Biochemist: The target is a DUF2524 family protein from Paenibacillus.

Target sequence: MKNHLQEIASELDNTANFIEAAVETLSDIEIEFGHLREGMDTAVFRGEQQFYYREHHRQVRLLSHLMRHVLDELRGSSEKASELTQTLFKTVREESEATSA

Starting binder: EEEEEEEEALLAAILEAIERGESSRTIVKLAIEFMRFRPKRPEGSPSFDEGLDEIIDALEESRR

Computed backbone of the complex, before any changes:
């Protein structure tokens, strides 16, 4: 019983750490989108957007796919956390019933 | 040129990381580093363009 609760706690800790890392990774992508936007703003200001459109479009494609990849991982981690939470409630309920009987 | 060798090595590392299913943190950091090889002129770079397309294709394949 104690080892089962400790296992759940360890998995939740691992999941929480993974989510934190995913959020930091999304922040890195957001920073790069900021750099891209600044480059696009500069090109428009100078009337040069036609010369850089393909380059900027490829960067949008790459950053968009990177974001999707991180979001897929984050959704999976969220599902894992929900599953672990349900397991935790079940384990605690079973322990309470065992001591009552 | 040494810079071209670095670009190719980094691309290979990114594709291997995706294939092995390494964390998104690793893949994203490497991909962001790869973007520093982007061409500064409108002529572009065929090797960079091809590299980006390879990364994008690999990411799409990994979602299946």
């Amino acid at each position: 019983m104690k080892n089962h609760l400790q296992e759940i706690a360890s998995e939740l800790d691992n999941t929480a750490n993974f989510i934190e890392a995913a959020v930091e990774t999304l922040s890195d992508i957001e920073i790069e989108f900021g750099h891209l936007r600044e480059g696009m703003d500069t090109a428009v200001f100078r009337g040069e957007q036609q010369f850089y459109y393909r380059e900027h479009h490829r960067q949008v494609r790459l950053l968009s796919h990177l974001m999707r990849h991180v979001l897929d991982e984050l959704r999976g981690s969220s599902e894992k956390a929900s599953e672990l939470t349900q397991t935790l409630f079940k384990t605690v309920r079973e322990e309470s019933e065992a001591t009552s009987a | 040129e040494e810079e071209e060798e670095e670009e190719e090595a980094l691309l290979a590392a990114i594709l291997e990381a995706i294939e092995r299913g390494e964390s998104s943190r690793t893949i994203v950091k490497l991909a962001i580093e790869f973007m520093r090889f982007r061409p500064k002129r409108p002529e572009g770079s065929p090797s960079f363009d091809e590299g980006l397309d390879e990364i994008i294709d690999a990411l799409e394949e990994s979602r299946r």

All structures and binding effects here are computed, and none has been tested experimentally.

In the binder's second helix, p.Arg25Tyr replaces a residue grazing target Ala21, Glu24 and Thr25, and p.Ile32Met one resting against target Asp28 and Glu32. How does affinity change?

Structural biologist: Predicted affinity falls. Tyr25 makes the same faint contacts, and Met32 keeps only Glu32, while binder Lys29 pairs with target Asp28. Poorer packing may contribute, but neither mutation is isolated.

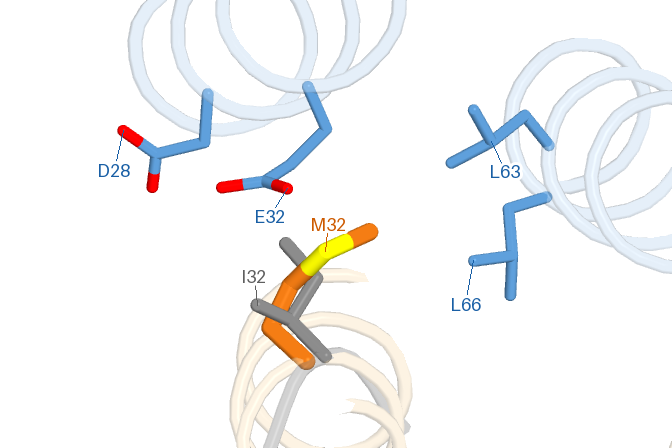
p.Ile32Met near target Asp28 and Glu32, with the old side chain gray, the new one orange and target residues blue. These views use one predicted model apiece and draw its polar contacts as dashes; the text counts only contacts that most of the models share.

Biochemist: Binder loop residue Arg38 forms a salt bridge with target Glu55. Which binds more strongly, p.Arg38Lys or the running best?

Structural biologist: They look equivalent in the predictions, so Arg38 stays. Lysine keeps the bridge, suggesting either positive side chain serves.

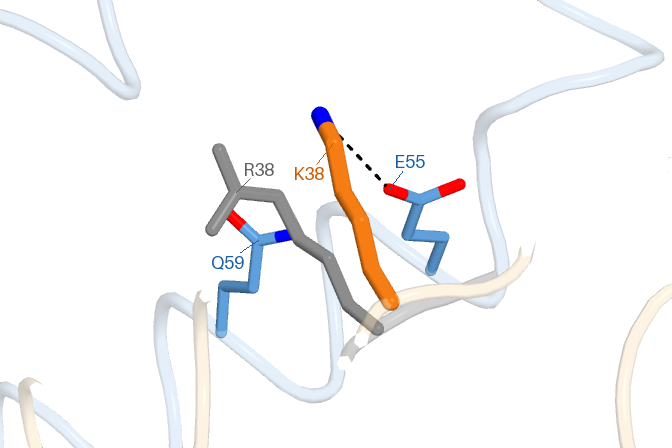
p.Arg38Lys near target Glu55 and Gln59.

Biochemist: Leu52, in the binder's third helix, lies against target Arg58. Does p.Leu52Arg make a better, worse or equivalent binder?

Structural biologist: A worse one, by prediction, with no reliable placement on the target. A positive charge beside Arg58 is probably repelled.

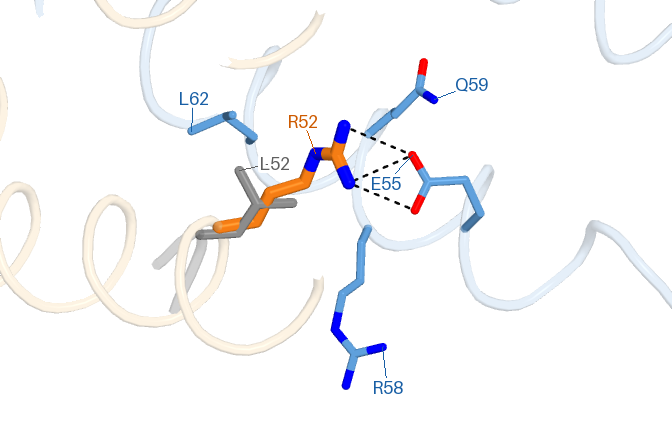
p.Leu52Arg near target Arg58 and Leu62.

Biochemist: Next along that helix, Asp53 forms a salt bridge with target Arg61. Does binding rise with p.Asp53Trp?

Structural biologist: No, predicted binding falls. Tryptophan leans on target Arg58 and Arg61 without balancing their charge, and binder Arg38 loses its bridge. A bulky hydrophobic group may suit this charged patch poorly.

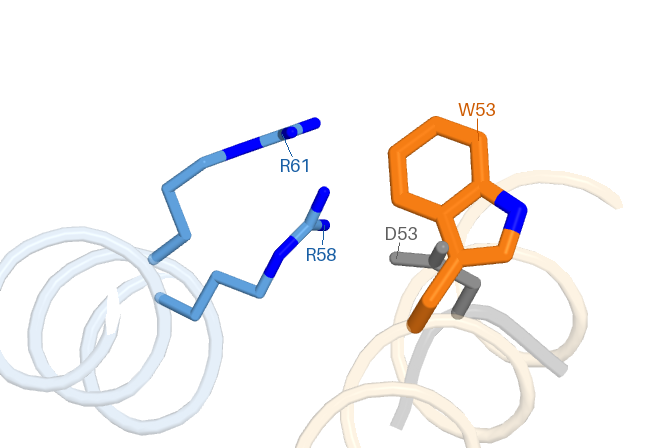
p.Asp53Trp near target Arg58 and Arg61.

Biochemist: Binder Ser24, in helix two, touches target Val70 and hydrogen-bonds to Glu73. Arg25 makes only glancing contacts, and Asp49, in helix three, pairs with target Arg58. True or false: combining p.Ser24Asp, p.Arg25Trp and p.Asp49Glu favors binding.

Structural biologist: False; it is predicted to disfavor binding, and no dependable pose emerges. Asp24 might repel target Glu73, though any of the three could be responsible.

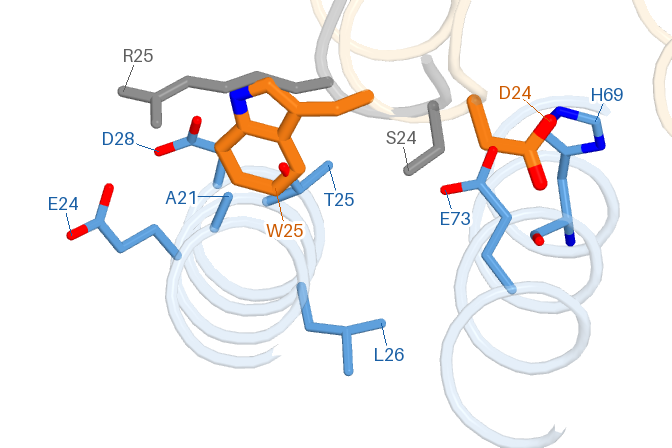
p.Arg25Trp and p.Ser24Asp, overlaid on the earlier design's pose, near target Glu24, Thr25 and Glu73.

Biochemist: Binder Lys29, in helix two, has no steady partner, and Leu52 touches target Arg58. Arg63, ending helix three, pairs with target Asp72 but sits against the like-charged Arg68. What do p.Lys29Leu, p.Leu52Pro and p.Arg63His do?

Structural biologist: Predicted affinity holds steady, so none is kept. Leu29 brushes target Asp28, Pro52 still meets Arg58 despite proline's tendency to disrupt helices, and His63 hydrogen-bonds to Asp72. Binder Arg25 gains a salt bridge, while Arg38 loses one and Ser24's contacts thin. Gains and losses may cancel.

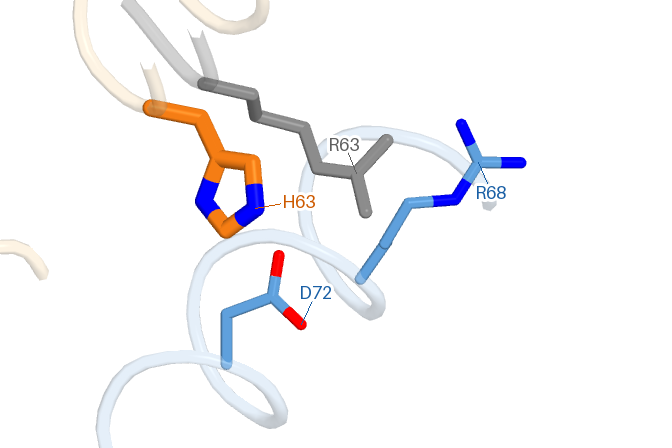
p.Arg63His near target Arg68 and Asp72.

Biochemist: Binder loop residue Glu22 skims target Glu73, and Met35, in helix two, nestles against target Gln59, Leu62 and Leu63. Arg63 still faces target Arg68 and Asp72. How does p.Glu22Arg with p.Met35Asn and p.Arg63Asn rank?

Structural biologist: The variant appears far stronger in the predictions and becomes the running best. Arg22 still only skims Glu73, Asn35 hydrogen-bonds to Gln59, and Asn63 touches Arg68 without repulsion. Binder Glu60 replaces Asp53 as target Arg61's partner. Relieving like-charge pairings could explain the gain, but the credit cannot be divided.

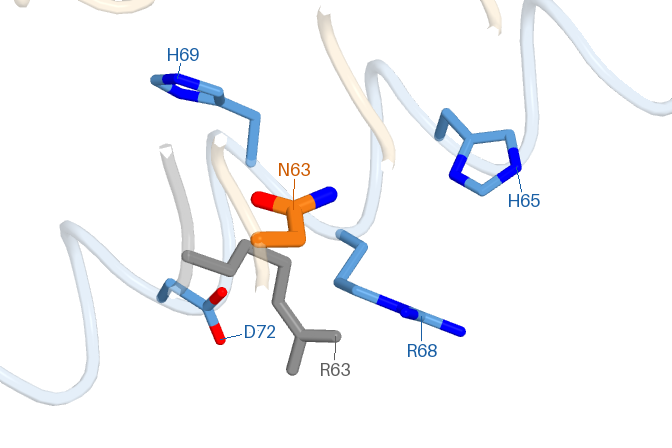
p.Arg63Asn near target His65, Arg68 and Asp72.

Biochemist: Binder loop residue Ser23 grazes target Glu73, and Asp53 now pairs with target Arg58. Is p.Ser23Asn with p.Asp53Leu better, worse or equivalent?

Structural biologist: Predicted to be worse. Asn23 remains peripheral, while Leu53 touches Arg58 without a salt bridge. As with tryptophan, hydrophobic bulk here is a plausible cause.

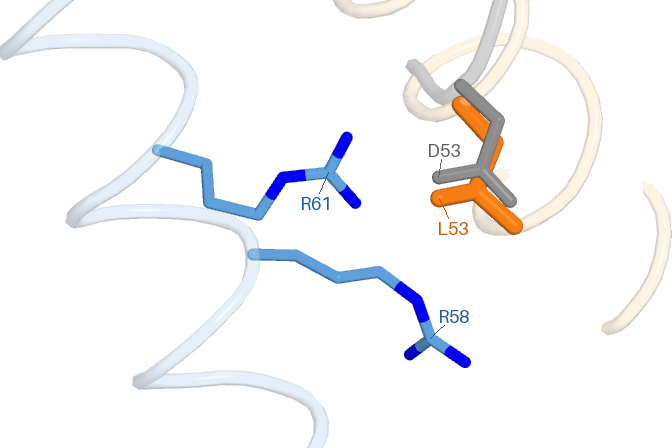
p.Asp53Leu near target Arg58 and Arg61.

Biochemist: Val28, in the binder's second helix, sits against target Thr25, Ile29 and Leu66. Does p.Val28Thr raise binding?

Structural biologist: Yes, predicted binding rises, and this becomes the running best. Threonine has valine's branched shape and keeps all three contacts. Binder Ser24 gains hydrogen bonds to target His69 and the backbone of His69 and Val70, so the helix may seat more favorably.

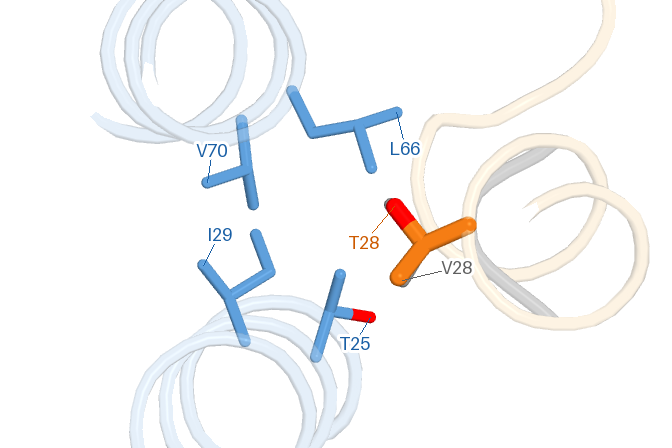
p.Val28Thr near target Thr25, Ile29 and Leu66.

Biochemist: Binder Arg22 brushes target His69 and Glu73, and Arg25 now pairs with target Glu24. True or false: p.Arg22Tyr with p.Arg25His favors binding.

Structural biologist: False; predicted binding weakens. Tyr22 stays marginal, and His25 touches Glu24 and hydrogen-bonds to target Thr25. The Glu24 bridge and binder Ser24's new hydrogen bonds disappear, probably outweighing a bridge gained by binder Lys29.

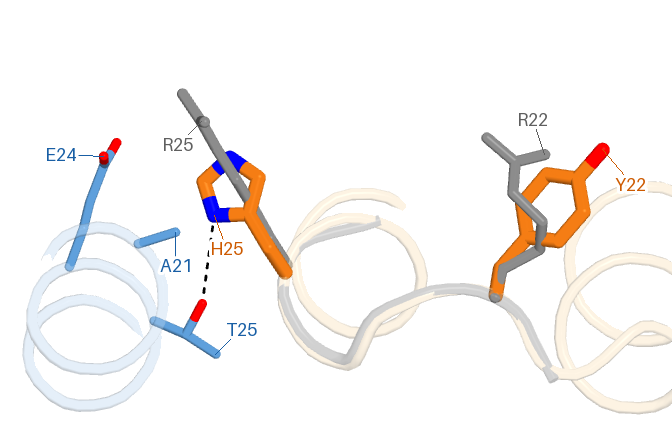
p.Arg25His and p.Arg22Tyr, with target Ala21, Glu24 and Thr25.

Biochemist: Ala31, in the binder's second helix, contacts target Leu66. How does p.Ala31Val change affinity?

Structural biologist: Predicted affinity is essentially unchanged, and alanine stays. Valine also reaches target Leu62, but binder Thr28 loses Leu66 and Ser24 loses a hydrogen bond, apparently an even trade.

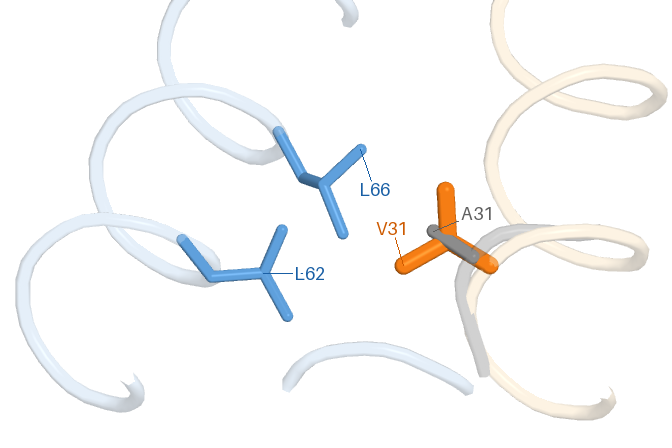
p.Ala31Val near target Leu62 and Leu66.

Biochemist: Binder Ser24 hydrogen-bonds to target His69, Glu73 and the Val70 backbone. How does p.Ser24Lys rank against the running best?

Structural biologist: The running best is predicted to bind far more strongly. Lysine forms a salt bridge with target Asp72 and keeps the backbone bond to Glu73, but loses serine's other hydrogen bonds. The site seems to need a small hydroxyl-bearing residue.

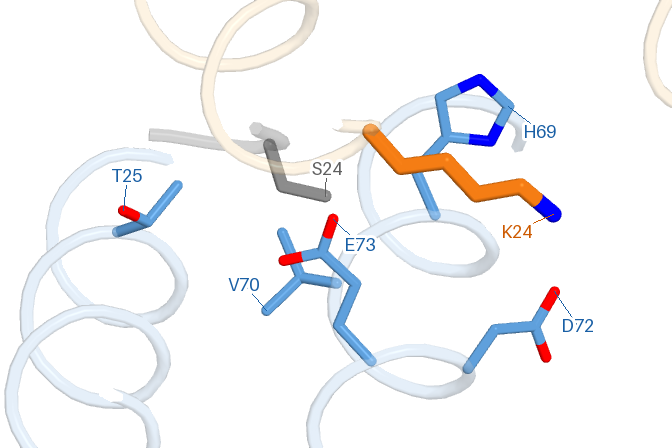
p.Ser24Lys near target His69, Val70, Asp72 and Glu73.

Biochemist: Ile27, in the binder's second helix, lightly touches target Leu66 and His69, while Asp53 pairs with target Arg58. How would you judge p.Ile27His with p.Asp53Tyr?

Structural biologist: A far worse binder by prediction, lacking any convincing pose. Bulk at 53 again accompanies a loss, although polar His27 could also disturb helix packing.

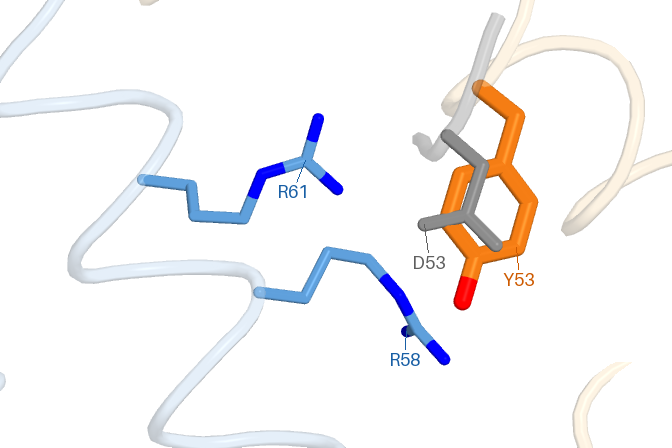
p.Asp53Tyr near target Arg58 and Arg61.

Biochemist: Does binding rise with p.Arg25Leu alone, replacing the binder residue paired with target Glu24?

Structural biologist: No, it falls in the model. Leucine contacts target Phe18, Ala21, Ala22, Thr25 and Val70, but the salt bridge goes, as do binder Ser24's bonds to the target backbone. The added hydrophobic contact apparently cannot compensate.

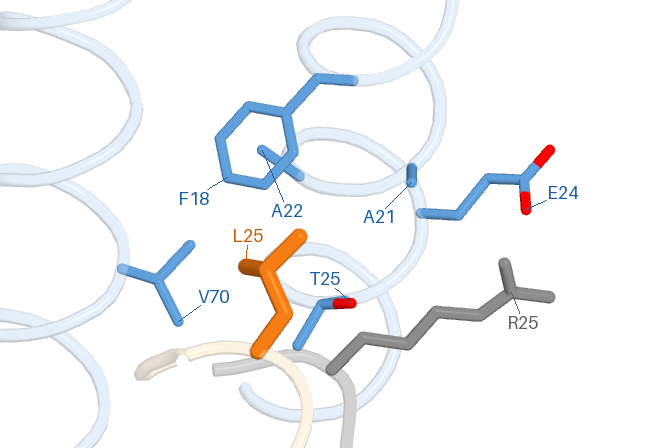
p.Arg25Leu near target Phe18, Ala21, Glu24 and Val70.

Biochemist: In the binder loop before helix three, Lys40 grazes target Tyr52 and Gly44 has no steady partner. True or false: p.Lys40Glu with p.Gly44Ala favors binding.

Structural biologist: True, as predicted, giving a new running best. Neither residue gains contacts, but binder Glu43 forms a salt bridge with target Arg54. A stiffer, more negative loop may suit this arginine-rich stretch of the target.

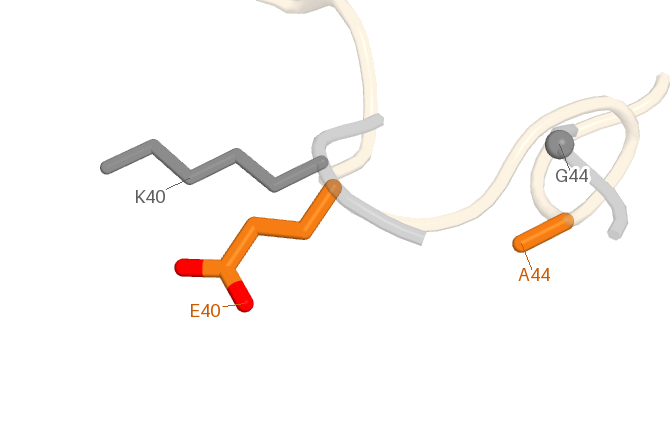
p.Lys40Glu and p.Gly44Ala, with no target residue close enough to draw.

Biochemist: Ser47, in the binder's third helix, makes no lasting target contact. What does p.Ser47Ala do to affinity?

Structural biologist: Predicted affinity stays level, and serine remains. Alanine makes no steady contact either, which probably explains the indifference.

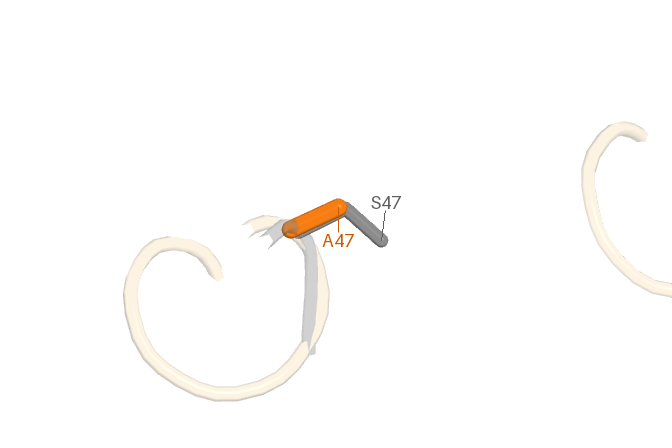
p.Ser47Ala, with no target residue close enough to draw.

Biochemist: In that same helix, Asp53 pairs with target Arg58, Ile56 lies against target Arg58, Arg61 and Leu62, and Ser62 skims target His69. How does p.Asp53Gly with p.Ile56Leu and p.Ser62Ala rank?

Structural biologist: Predictions put it level with the running best, which stands. Leu56 keeps isoleucine's partners, Ala62 loses touch, and Gly53 only grazes Arg58. Binder Asp49 gains bonds to target Arg54 and Arg58, perhaps compensating, while Ser24 and Thr28 lose some contacts. Asp53's bridge thus looks dispensable here, suggesting bulk mattered in the earlier losses.

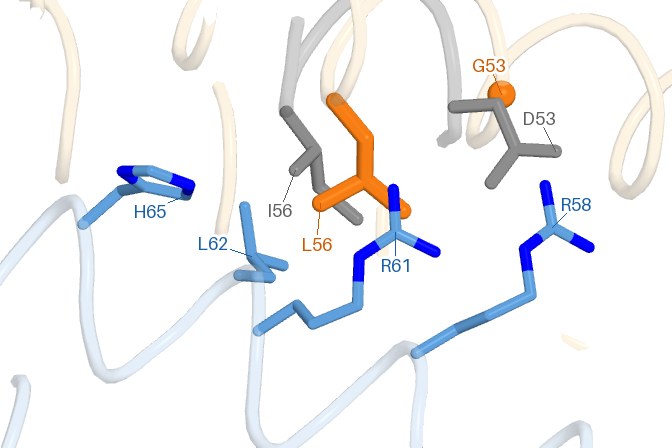
p.Ile56Leu and p.Asp53Gly near target Arg58, Arg61 and Leu62.

Biochemist: Binder Ser24 bonds to target His69, Val70 and Glu73, Ala31 meets target Leu66, and Leu59, in helix three, touches target His65 and Leu66. Is p.Ser24His with p.Ala31Gln and p.Leu59Phe better, worse or equivalent?

Structural biologist: Far worse, according to the predictions. His24 extends to target Ala22 and Thr25, and both Gln31 and Phe59 reach target Leu62. Yet binder Thr28 loses target Ile29 and Leu66, and Asn35 loses its bond to target Gln59. Three larger side chains may wedge the helices out of position.

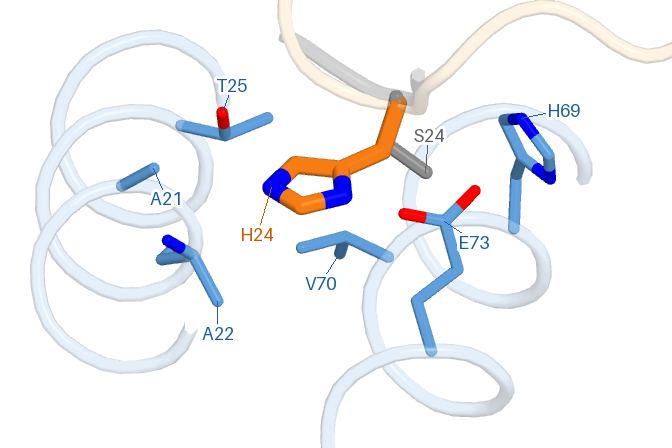
p.Ser24His near target Ala22, Thr25, His69 and Glu73.

Biochemist: Which design comes out best overall?

Structural biologist: The one carrying p.Glu22Arg, p.Val28Thr, p.Met35Asn, p.Lys40Glu, p.Gly44Ala and p.Arg63Asn. It is predicted to bind far better than the start, with a confidently modeled interface.

Final binder: EEEEEEEEALLAAILEAIERGRSSRTITKLAIEFNRFRPERPEASPSFDEGLDEIIDALEESNR

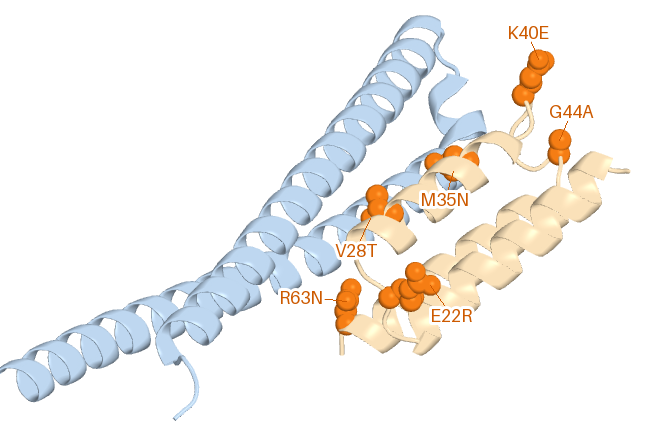
The final complex, with the target pale blue, the binder pale orange and side chains that differ from the start as orange spheres.

Biochemist: What does this target want from a binder?

Structural biologist: The predictions favor small serine at binder position 24, bonding to target His69, Val70 and Glu73, beside Arg25 paired with target Glu24. Compact Thr28 and Ala31, with aliphatic Ile56 and Leu59, cover the hydrophobic strip around target Ile29, Leu62 and Leu66.

Around that core, they favor complementary charge: a positive residue at 38 for target Glu55, and binder Glu43, Asp49, Asp53 and Asp57 facing target Arg54, Arg58 and Arg61. Neutral, polar asparagines at 35 and 63 belong to the best combination, though neither is assessed alone.

They disfavor larger residues at 24, hydrophobic replacements at 25, arginine at 52 and hydrophobic bulk at 53. Extra contacts tend not to pay when they displace existing hydrogen bonds and close packing.